A tryptophan in a loop anchors the binding site on this target, a DUF5626 domain-containing protein from Levilactobacillus. The binder is an antibody Fv.

Target sequence: MPTTASAASWHKGTPKALRGSWKRSYKQNGAKQTIHFKVTAKSIAEYRTGWASTNLTNVKYQKVSAGTYKLKGTYHNGNLTKKNSHMKIKKSHGKVTYKFSWSSSYSYLGWYHK

Starting Fv: VH: QVQLQESGPGLVKPSETLSLTCTVSGFSISSSLWHWVRQAPGKGLEWLGVIYVRRYKIYNTPFTSRLTISVDTSKNQFSLKLSSVTAADTAVYYCARTESNYFAHWGQGTLVTVSS VL: EIVLTQSPDFQSVTPKEKVTITCRASQSGNLGLHWYQQKPDQSPKLLIKHIDFLDSGIPSRFSGSGSGTDFTLTINSLEAEDAATYYCQQGFLYPITFGQGTKLEIK

A model of the two together, with the target as the first chain:
């Protein structure tokens, strides 16, 4: 399939291909920690037990290449909000990864699975 | 307002167990993440571990064999036990609470000296 | 484990000058990079959360910025009461870690 980046059009909501509940686990001193990444039609949430959720709402997205998406929206964490916040999400081999920037200088935050 | 206060002995002999209690007021101990952080004299901050009541405990790697964090919900307190202490464990010990992933509330700190 | 390296370790500064302290992370994370001020014999005090949000009651001369692995705390016009040690802290992975600290002293 062609991988040419699409023109600068923004779609309301989230990409259907990304929707679902994704997770990534790691161990610290034998205790399992799970980070959840949930994509709904209208929003994205990153959360783990005991932490305030990080949410992106009022989401728009743009497909950059096969499996790779730029997103923008309003960031929330507890009482903190920041409009025009950015995410980049990549889906590959049935897993997703993301970062809170469009910049190539930011690393993705590990791979999440269903 | 949320307040945290450390209490316990300020002097502990080598090889013994350091034991501290943090008394929490203004917030339920069952509803948050509670941490111990220490600072050796003239040194930086060192995270020891966290408890989330009835969810999980996580200890920093150097302390996994010596550290116990526990909770008494009826007293709204959580505690620290550090076994087999040496002079290297001399520090100011803070209890603290995170909001999100930052330390929003700190106790005033209590110095524990490990000496013969 | 994520290592945070601050620069400089120590700086002697003149009131009213702009002061910049840096924090470099050994790997990128989410937006969970925070700054604390600690004066002698006191508990750390939260200054800035999530890179660039001032905590309630913190003077506007303090600001934060950063991207990727490089983060900065700026004091725009230093006041004498800003003499303290400053720490960055990451909260995106356990174990929680702090930078080694930057001590500011007034000339």
């Amino acid at each position: 399939m062609p991988t040419t980046a699409s023109a600068a059009s923004w779609h309301k909501g989230t990409p259907k291909a990304l929707r679902g509940s994704w997770k990534r686990s790691y161990k610290q001193n034998g205790a399992k920690q799970t980070i959840h990444f949930k994509v709904t039609a209208k929003s994205i949430a990153e959360y783990r037990t005991g932490w305030a959720s990080t949410n992106l709402t009022n989401v728009k997205y743009q497909k950059v290449s096969a499996g790779t998406y730029k997103l923008k929206g309003t960031y929330h964490n507890g009482n903190l909000t920041k409009k025009n916040s950015h995410m980049k999400i990549k889906k590959s081999h049935g897993k997703v990864t993301y970062k809170f920037s469009w910049s190539s200088s930011y690393s993705y935050l590990g791979w999440y699975h269903k | 307002q949320v307040q945290l206060q450390e209490s316990g002995p300020g002097l502990v002999k080598p090889s013994e167990t350091l034991s501290l209690t943090c008394t929490v007021s203004g917030f339920s101990i069952s509803s948050s993440l509670w941490h111990w952080v220490r600072q050796a004299p003239g040194k930086g901050l060192e995270w020891l571990g966290v408890i989330y009541v009835r969810r999980y405990k996580i200890y920093n790697t150097p302390f996994t064999s010596r550290l116990t964090i526990s909770v008494d919900t009826s007293k709204n307190q959580f505690s620290l036990k550090l076994s087999s202490v040496t002079a290297a464990d001399t520090a100011v010990y803070y209890c603290a609470r995170t909001e999100s992933n930052y330390f929003a509330h700190w106790g005033q700190g209590t110095l524990v000296t490990v000496s013969s | 484990e994520i290592v945070l390296t601050q620069s400089p370790d120590f700086q002697s500064v003149t009131p009213k000058e702009k002061v910049t302290i840096t924090c470099r992370a050994s790997q990128s994370g989410n937006l969970g990079l925070h700054w604390y001020q600690q004066k002698p014999d006191q508990s750390p005090k939260l200054l800035i959360k999530h890179i660039d949000f001032l905590d309630s009651g913190i003077p506007s001369r303090f600001s934060g910025s950063g991207s990727g692995t490089d983060f900065t705390l700026t004091i725009n016009s230093l006041e004498a009461e800003d003499a303290a040690t400053y720490y960055c802290q990451q909260g995106f992975l356990y174990p929680i870690t702090f930078g080694q600290g930057t001590k500011l002293e007034i000339k």

All structures and effects on binding are computed, so they are plausible estimates rather than measurements. Numbering is sequential along each chain; H: and L: mark the binder's heavy and light chains, and target residues have no prefix.

Initially, H:L33, H:N101 and L:Y94 surround the tryptophan, W51. Each variant is made from the best design so far, the parent, and compared with it.

## Variant 1

The changes are G to V at position L:29, L to Y at L:31 and K to W at L:49. Predicted affinity decreases sharply. In the parent, CDR-L1 residues L:G29 and L:L31 lie by L109 and against Y75 and F100, respectively, while framework residue L:K49 meets L80. Larger side chains may crowd these surfaces, but the variant yields no reliable pose.

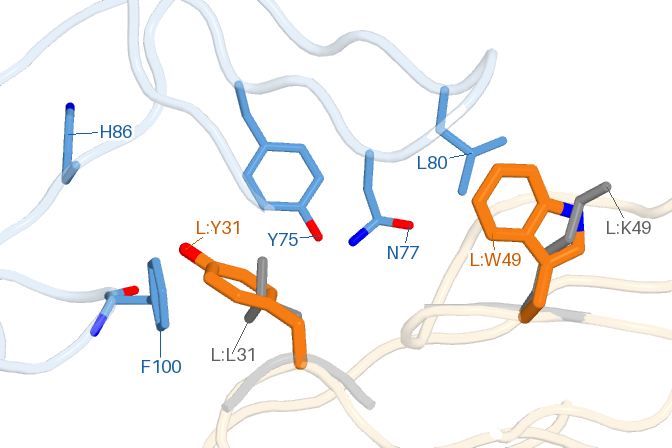
K to W at L:49 and L to Y at L:31 are overlaid on the parent's pose near Y75, L80 and F100, with old side chains gray, new ones orange and target residues blue. The close-ups each come from a single predicted structure, whose polar contacts are dashed; some don't hold up in repeat predictions, and the text doesn't count them.

## Variant 2

Changing Y to L at position H:52, I to H at H:58 and N to F at H:101 greatly decreases predicted affinity. The original residues touch T49 and G50, Q28 and Q33, and W51, respectively. Without a dependable model of the new complex, the cause remains unclear.

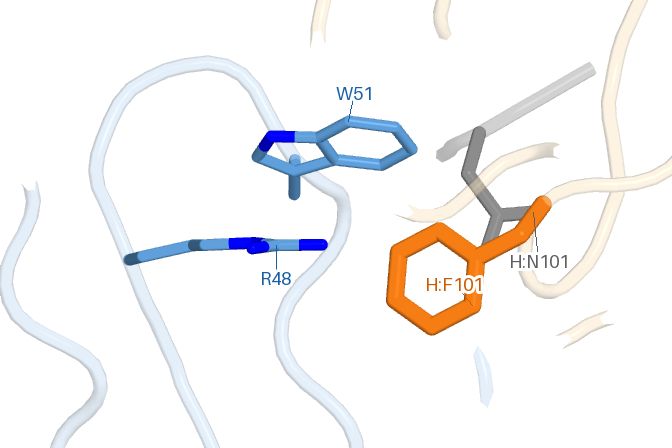
N to F at H:101 is shown beside R48 and W51.

## Variant 3

This variant combines R to S at position H:55, I to V at H:58 and H to V at L:50. Predicted affinity increases, and it becomes the parent. In CDR-H2, H:S55 gives up T49, H:V58 keeps only Q28, and neighboring H:Y56 moves its hydrogen bond from the T49 backbone to Q33. In CDR-L2, L:V50 trades a hydrogen bond to Y75 for nonpolar contact and retains L80. No single change can take the credit.

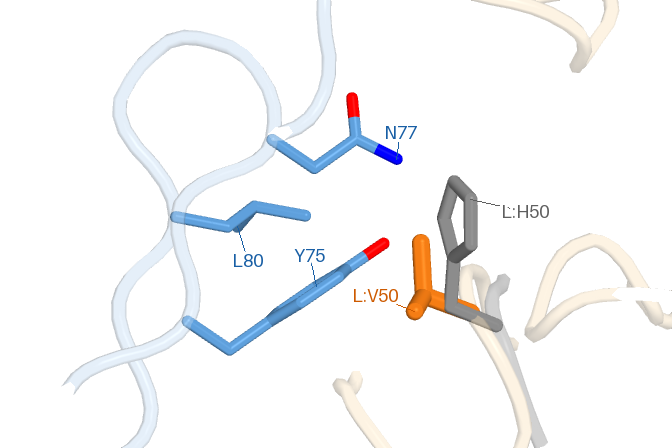
H to V at L:50 appears with Y75, N77 and L80.

## Variant 4

With G to I at position L:29 and V to H at L:50, predicted affinity decreases steeply. L:I29 only grazes L109, as glycine does, while L:H50 contacts N77 in place of Y75. The binder shifts, separating H:L33 from W51 and H:Y52 from G50, which may matter more than the local differences.

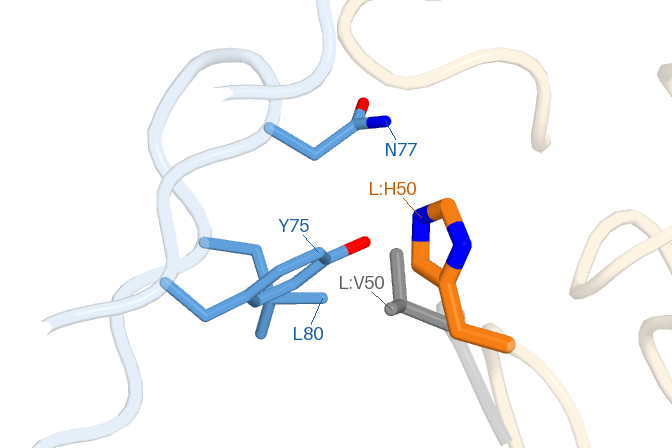
V to H at L:50 is drawn near Y75, N77 and L80.

## Variant 5

Here L to I at position H:33 joins V to I at L:50 and Y to H at L:94. Predicted affinity decreases. In a shifted pose, L:I50 adds N77 and W102, but H:I33 loses G50. In CDR-L3, L:H94 forms a backbone hydrogen bond to Q28 and lacks the tyrosine's bonds to Y26 and W51, a possible source of the decline.

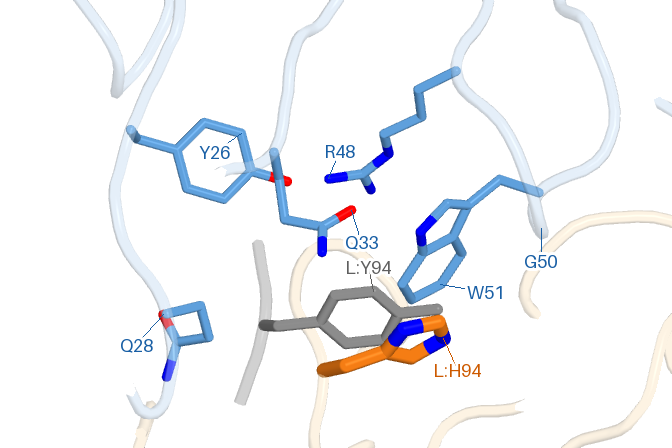
Y to H at L:94 is shown among Y26, Q28, Q33 and W51.

## Variant 6

The changes N to M at position H:101, Y to W at H:102 and Y to K at L:94 bring a large decrease in predicted affinity. In CDR-H3, H:M101 keeps W51 and H:W102 settles against N77 and L80. However, the pose moves, and L:K94 also lacks the bonds to Y26 and W51. A flexible, charged side chain may substitute poorly for the aromatic ring.

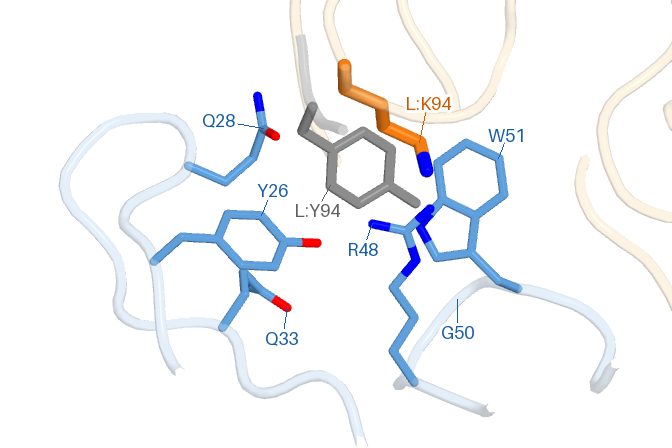
Y to K at L:94 appears with Y26, Q28, Q33 and W51.

## Variant 7

Next come S to G at position H:100, G to T at L:29 and P to L at L:95. Predicted affinity falls. Glycine lacks serine's hydroxyl, and the hydrogen bond to N77 disappears. L:T29 makes no lasting contact, while L:L95 touches Q28 as proline does. The binder also repositions, gaining contacts around W51 but losing others at Q28, Q33 and G50.

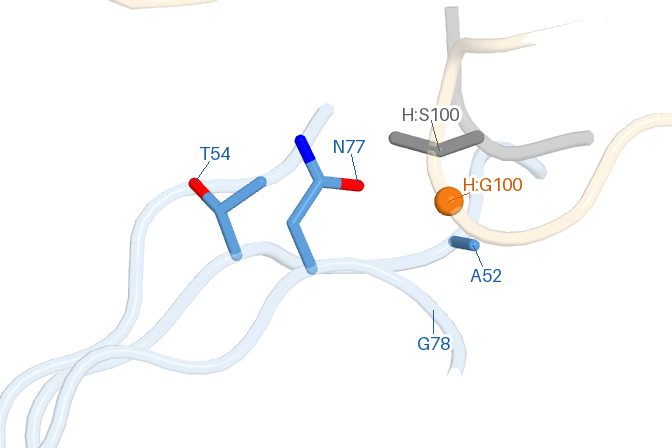
S to G at H:100 is drawn beside A52, N77 and G78.

## Variant 8

Changing N to S at position H:101, N to E at L:30 and L to D at L:93 decreases predicted affinity. H:S101 still touches W51, and L:D93 gains a salt bridge to R48 and a hydrogen bond to Y26. But where L:N30 hydrogen-bonds to E46, glutamate brings two negative charges together. Repulsion and an altered pose plausibly outweigh the gains.

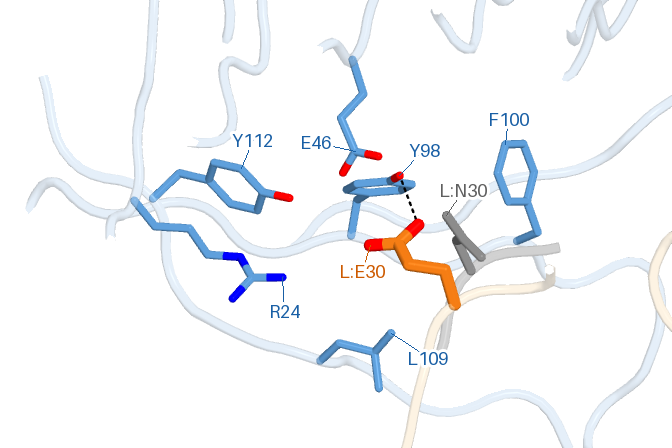
N to E at L:30 is shown near E46, F100 and L109.

## Variant 9

This variant pairs L to W at position L:31 with V to K at L:50. Predicted affinity decreases markedly. L:W31 keeps Y75 and F100, while L:K50 leaves Y75 and hydrogen-bonds to N77. The cost may fall on their neighbors: L:N30 loses E46 and F100, and L:D52 loses its salt bridge to K82.

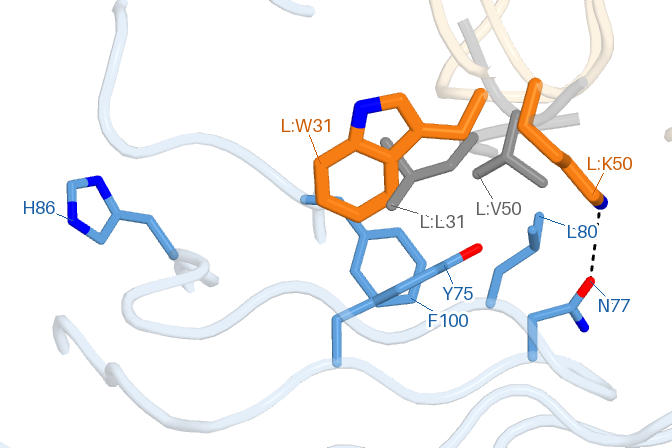
L to W at L:31 and V to K at L:50 appear with Y75, N77, L80 and F100.

## Variant 10

With S to L at position H:100, F to V at L:53 and Y to M at L:94, predicted affinity drops sharply. The changes remove the serine bonded to N77, one ring lying across L80, T81 and K82, and another against Q33 and W51. No trustworthy pose emerges to show which loss matters most.

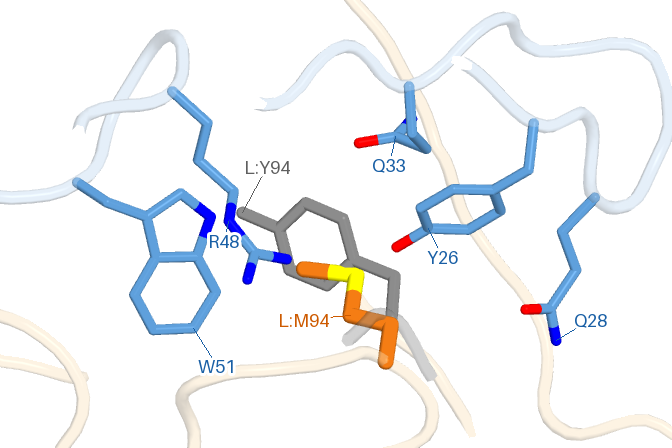
Y to M at L:94 is drawn among Y26, Q33 and W51.

## Variant 11

The changes are Y to Q at position H:59, S to R at H:100 and L to W at L:31. A large decrease in predicted affinity follows. H:Q59 preserves the backbone bonds to Q28 and N29. H:R100 exchanges N77 for contacts including a salt bridge to E46, which L:W31 also reaches. The pose shifts and L:N30 again loses E46 and F100, suggesting that bulky replacements displace it.

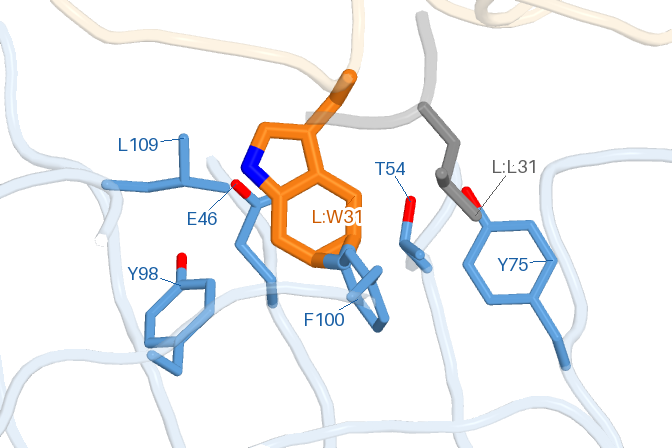
L to W at L:31 is shown beside E46, Y75, F100 and L109.

## Variant 12

Combining G to I at position L:29, L to F at L:33 and V to H at L:50 increases predicted affinity, giving a new parent. L:I29 still only brushes L109, whereas L:H50 hydrogen-bonds to Y75 and contacts N77 and L80. Only L:F33 distinguishes this design from variant 4, so it makes the difference in this background. Neither residue at L:33 steadily touches the target; phenylalanine may instead support the binding loops from within.

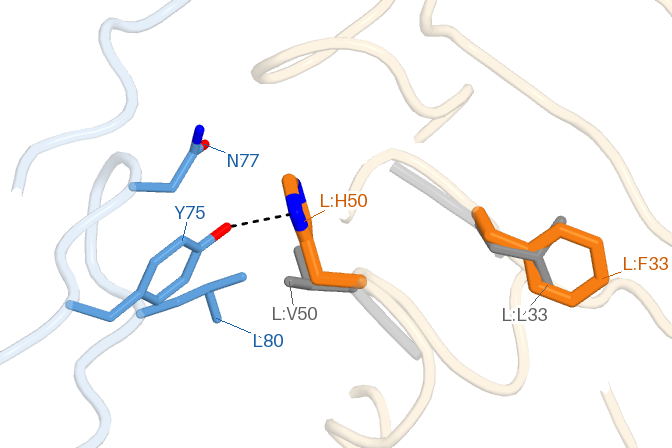
V to H at L:50 and L to F at L:33 appear with Y75, N77 and L80.

## Variant 13

Here Y to H at position H:56 accompanies G to V at L:91. Predicted affinity increases greatly, and both changes carry forward. H:H56 keeps T49 but loses the bond to Q33. Where glycine scarcely reaches W51, L:V91 presses against it and forms a backbone hydrogen bond to R48. H:H35 and H:T98 also close on W51, although H:S100 loses its bond to N77. Tighter enclosure of the tryptophan is a likely explanation, but neither change is tested alone.

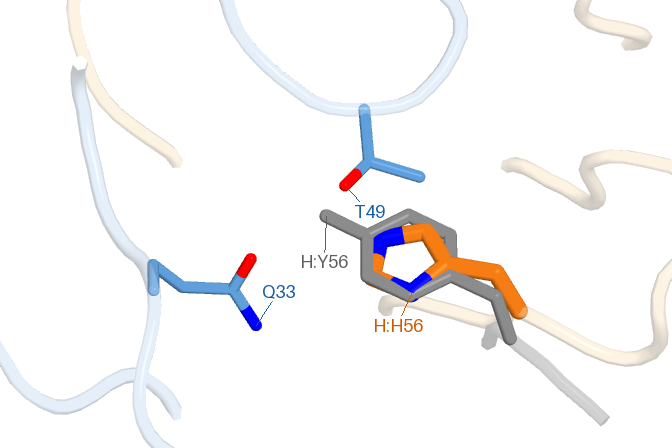
Y to H at H:56 is drawn near Q33 and T49.

## Variant 14

Changing H to F at position H:56, T to R at H:98 and V to G at L:91 strongly decreases predicted affinity. H:F56 adds contact with G50, and H:R98 bonds to that residue's backbone. L:G91 keeps the bond to R48 but loses W51, as do H:L33 and H:H35. This again suggests that packing around the tryptophan matters.

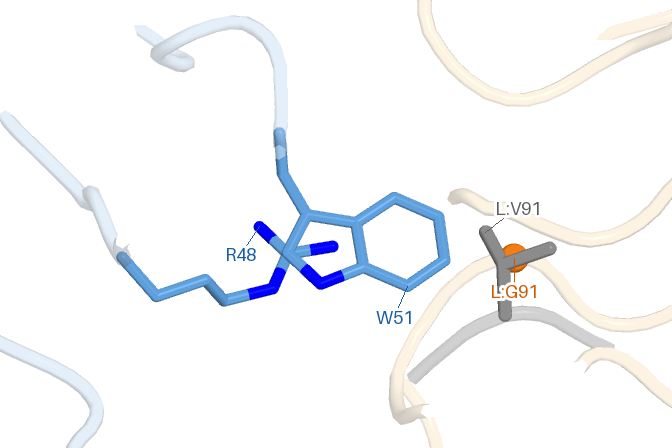
V to G at L:91 is shown with R48 and W51.

## Variant 15

This variant carries Y to E at position H:52, H to Y at H:56 and F to E at L:92. Predicted affinity decreases substantially. H:Y56 adds Q33 and a bond to the T49 backbone, but H:E52 loses G50. L:E92 gives up I35, L109 and the backbone bond to R48 without forming a salt bridge. Carboxylates appear to replace these rings poorly.

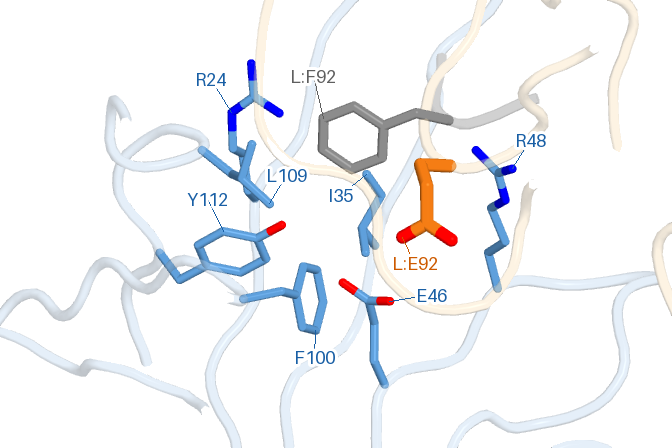
F to E at L:92 appears among I35, R48 and L109.

## What the target favors

The best design is variant 13, with predicted affinity far above the start. It carries H:S55, H:H56, H:V58, L:I29, L:F33 and L:V91.

Final Fv: VH: QVQLQESGPGLVKPSETLSLTCTVSGFSISSSLWHWVRQAPGKGLEWLGVIYVRSHKVYNTPFTSRLTISVDTSKNQFSLKLSSVTAADTAVYYCARTESNYFAHWGQGTLVTVSS VL: EIVLTQSPDFQSVTPKEKVTITCRASQSINLGFHWYQQKPDQSPKLLIKHIDFLDSGIPSRFSGSGSGTDFTLTINSLEAEDAATYYCQQVFLYPITFGQGTKLEIK

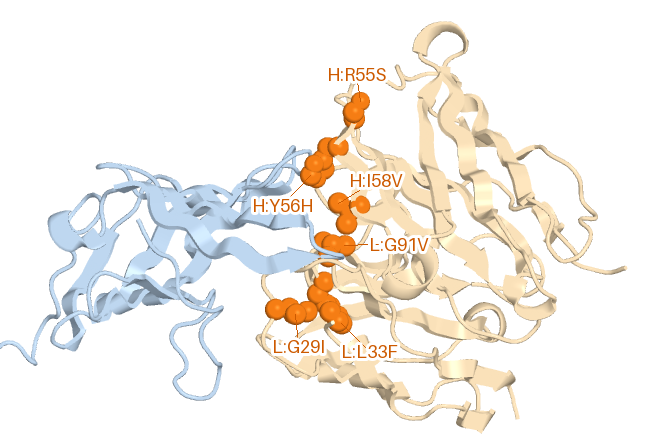
The final complex shows the target in pale blue, the binder in pale orange and side chains differing from the start as orange spheres.

The predictions favor enclosing W51 with compact nonpolar side chains at L:91 and H:33 and tyrosine at L:94, supported by H:H35, H:T98 and H:N101. They also favor aromatic rings at H:52 against T49 and G50, L:53 against L80, and L:92 against I35 and L109. Polar partners complete the interface: L:N30 with E46, L:D52 with K82, the H:59 backbone with Q28 and N29, and L:H50 with Y75, favored alongside L:F33.

Since changes come in groups, the warnings are tentative. The predictions disfavor acids at L:30, L:92 and H:52, large aromatics at L:31, and replacing L:Y94. Added contacts generally bring no predicted benefit when they disturb the established pose.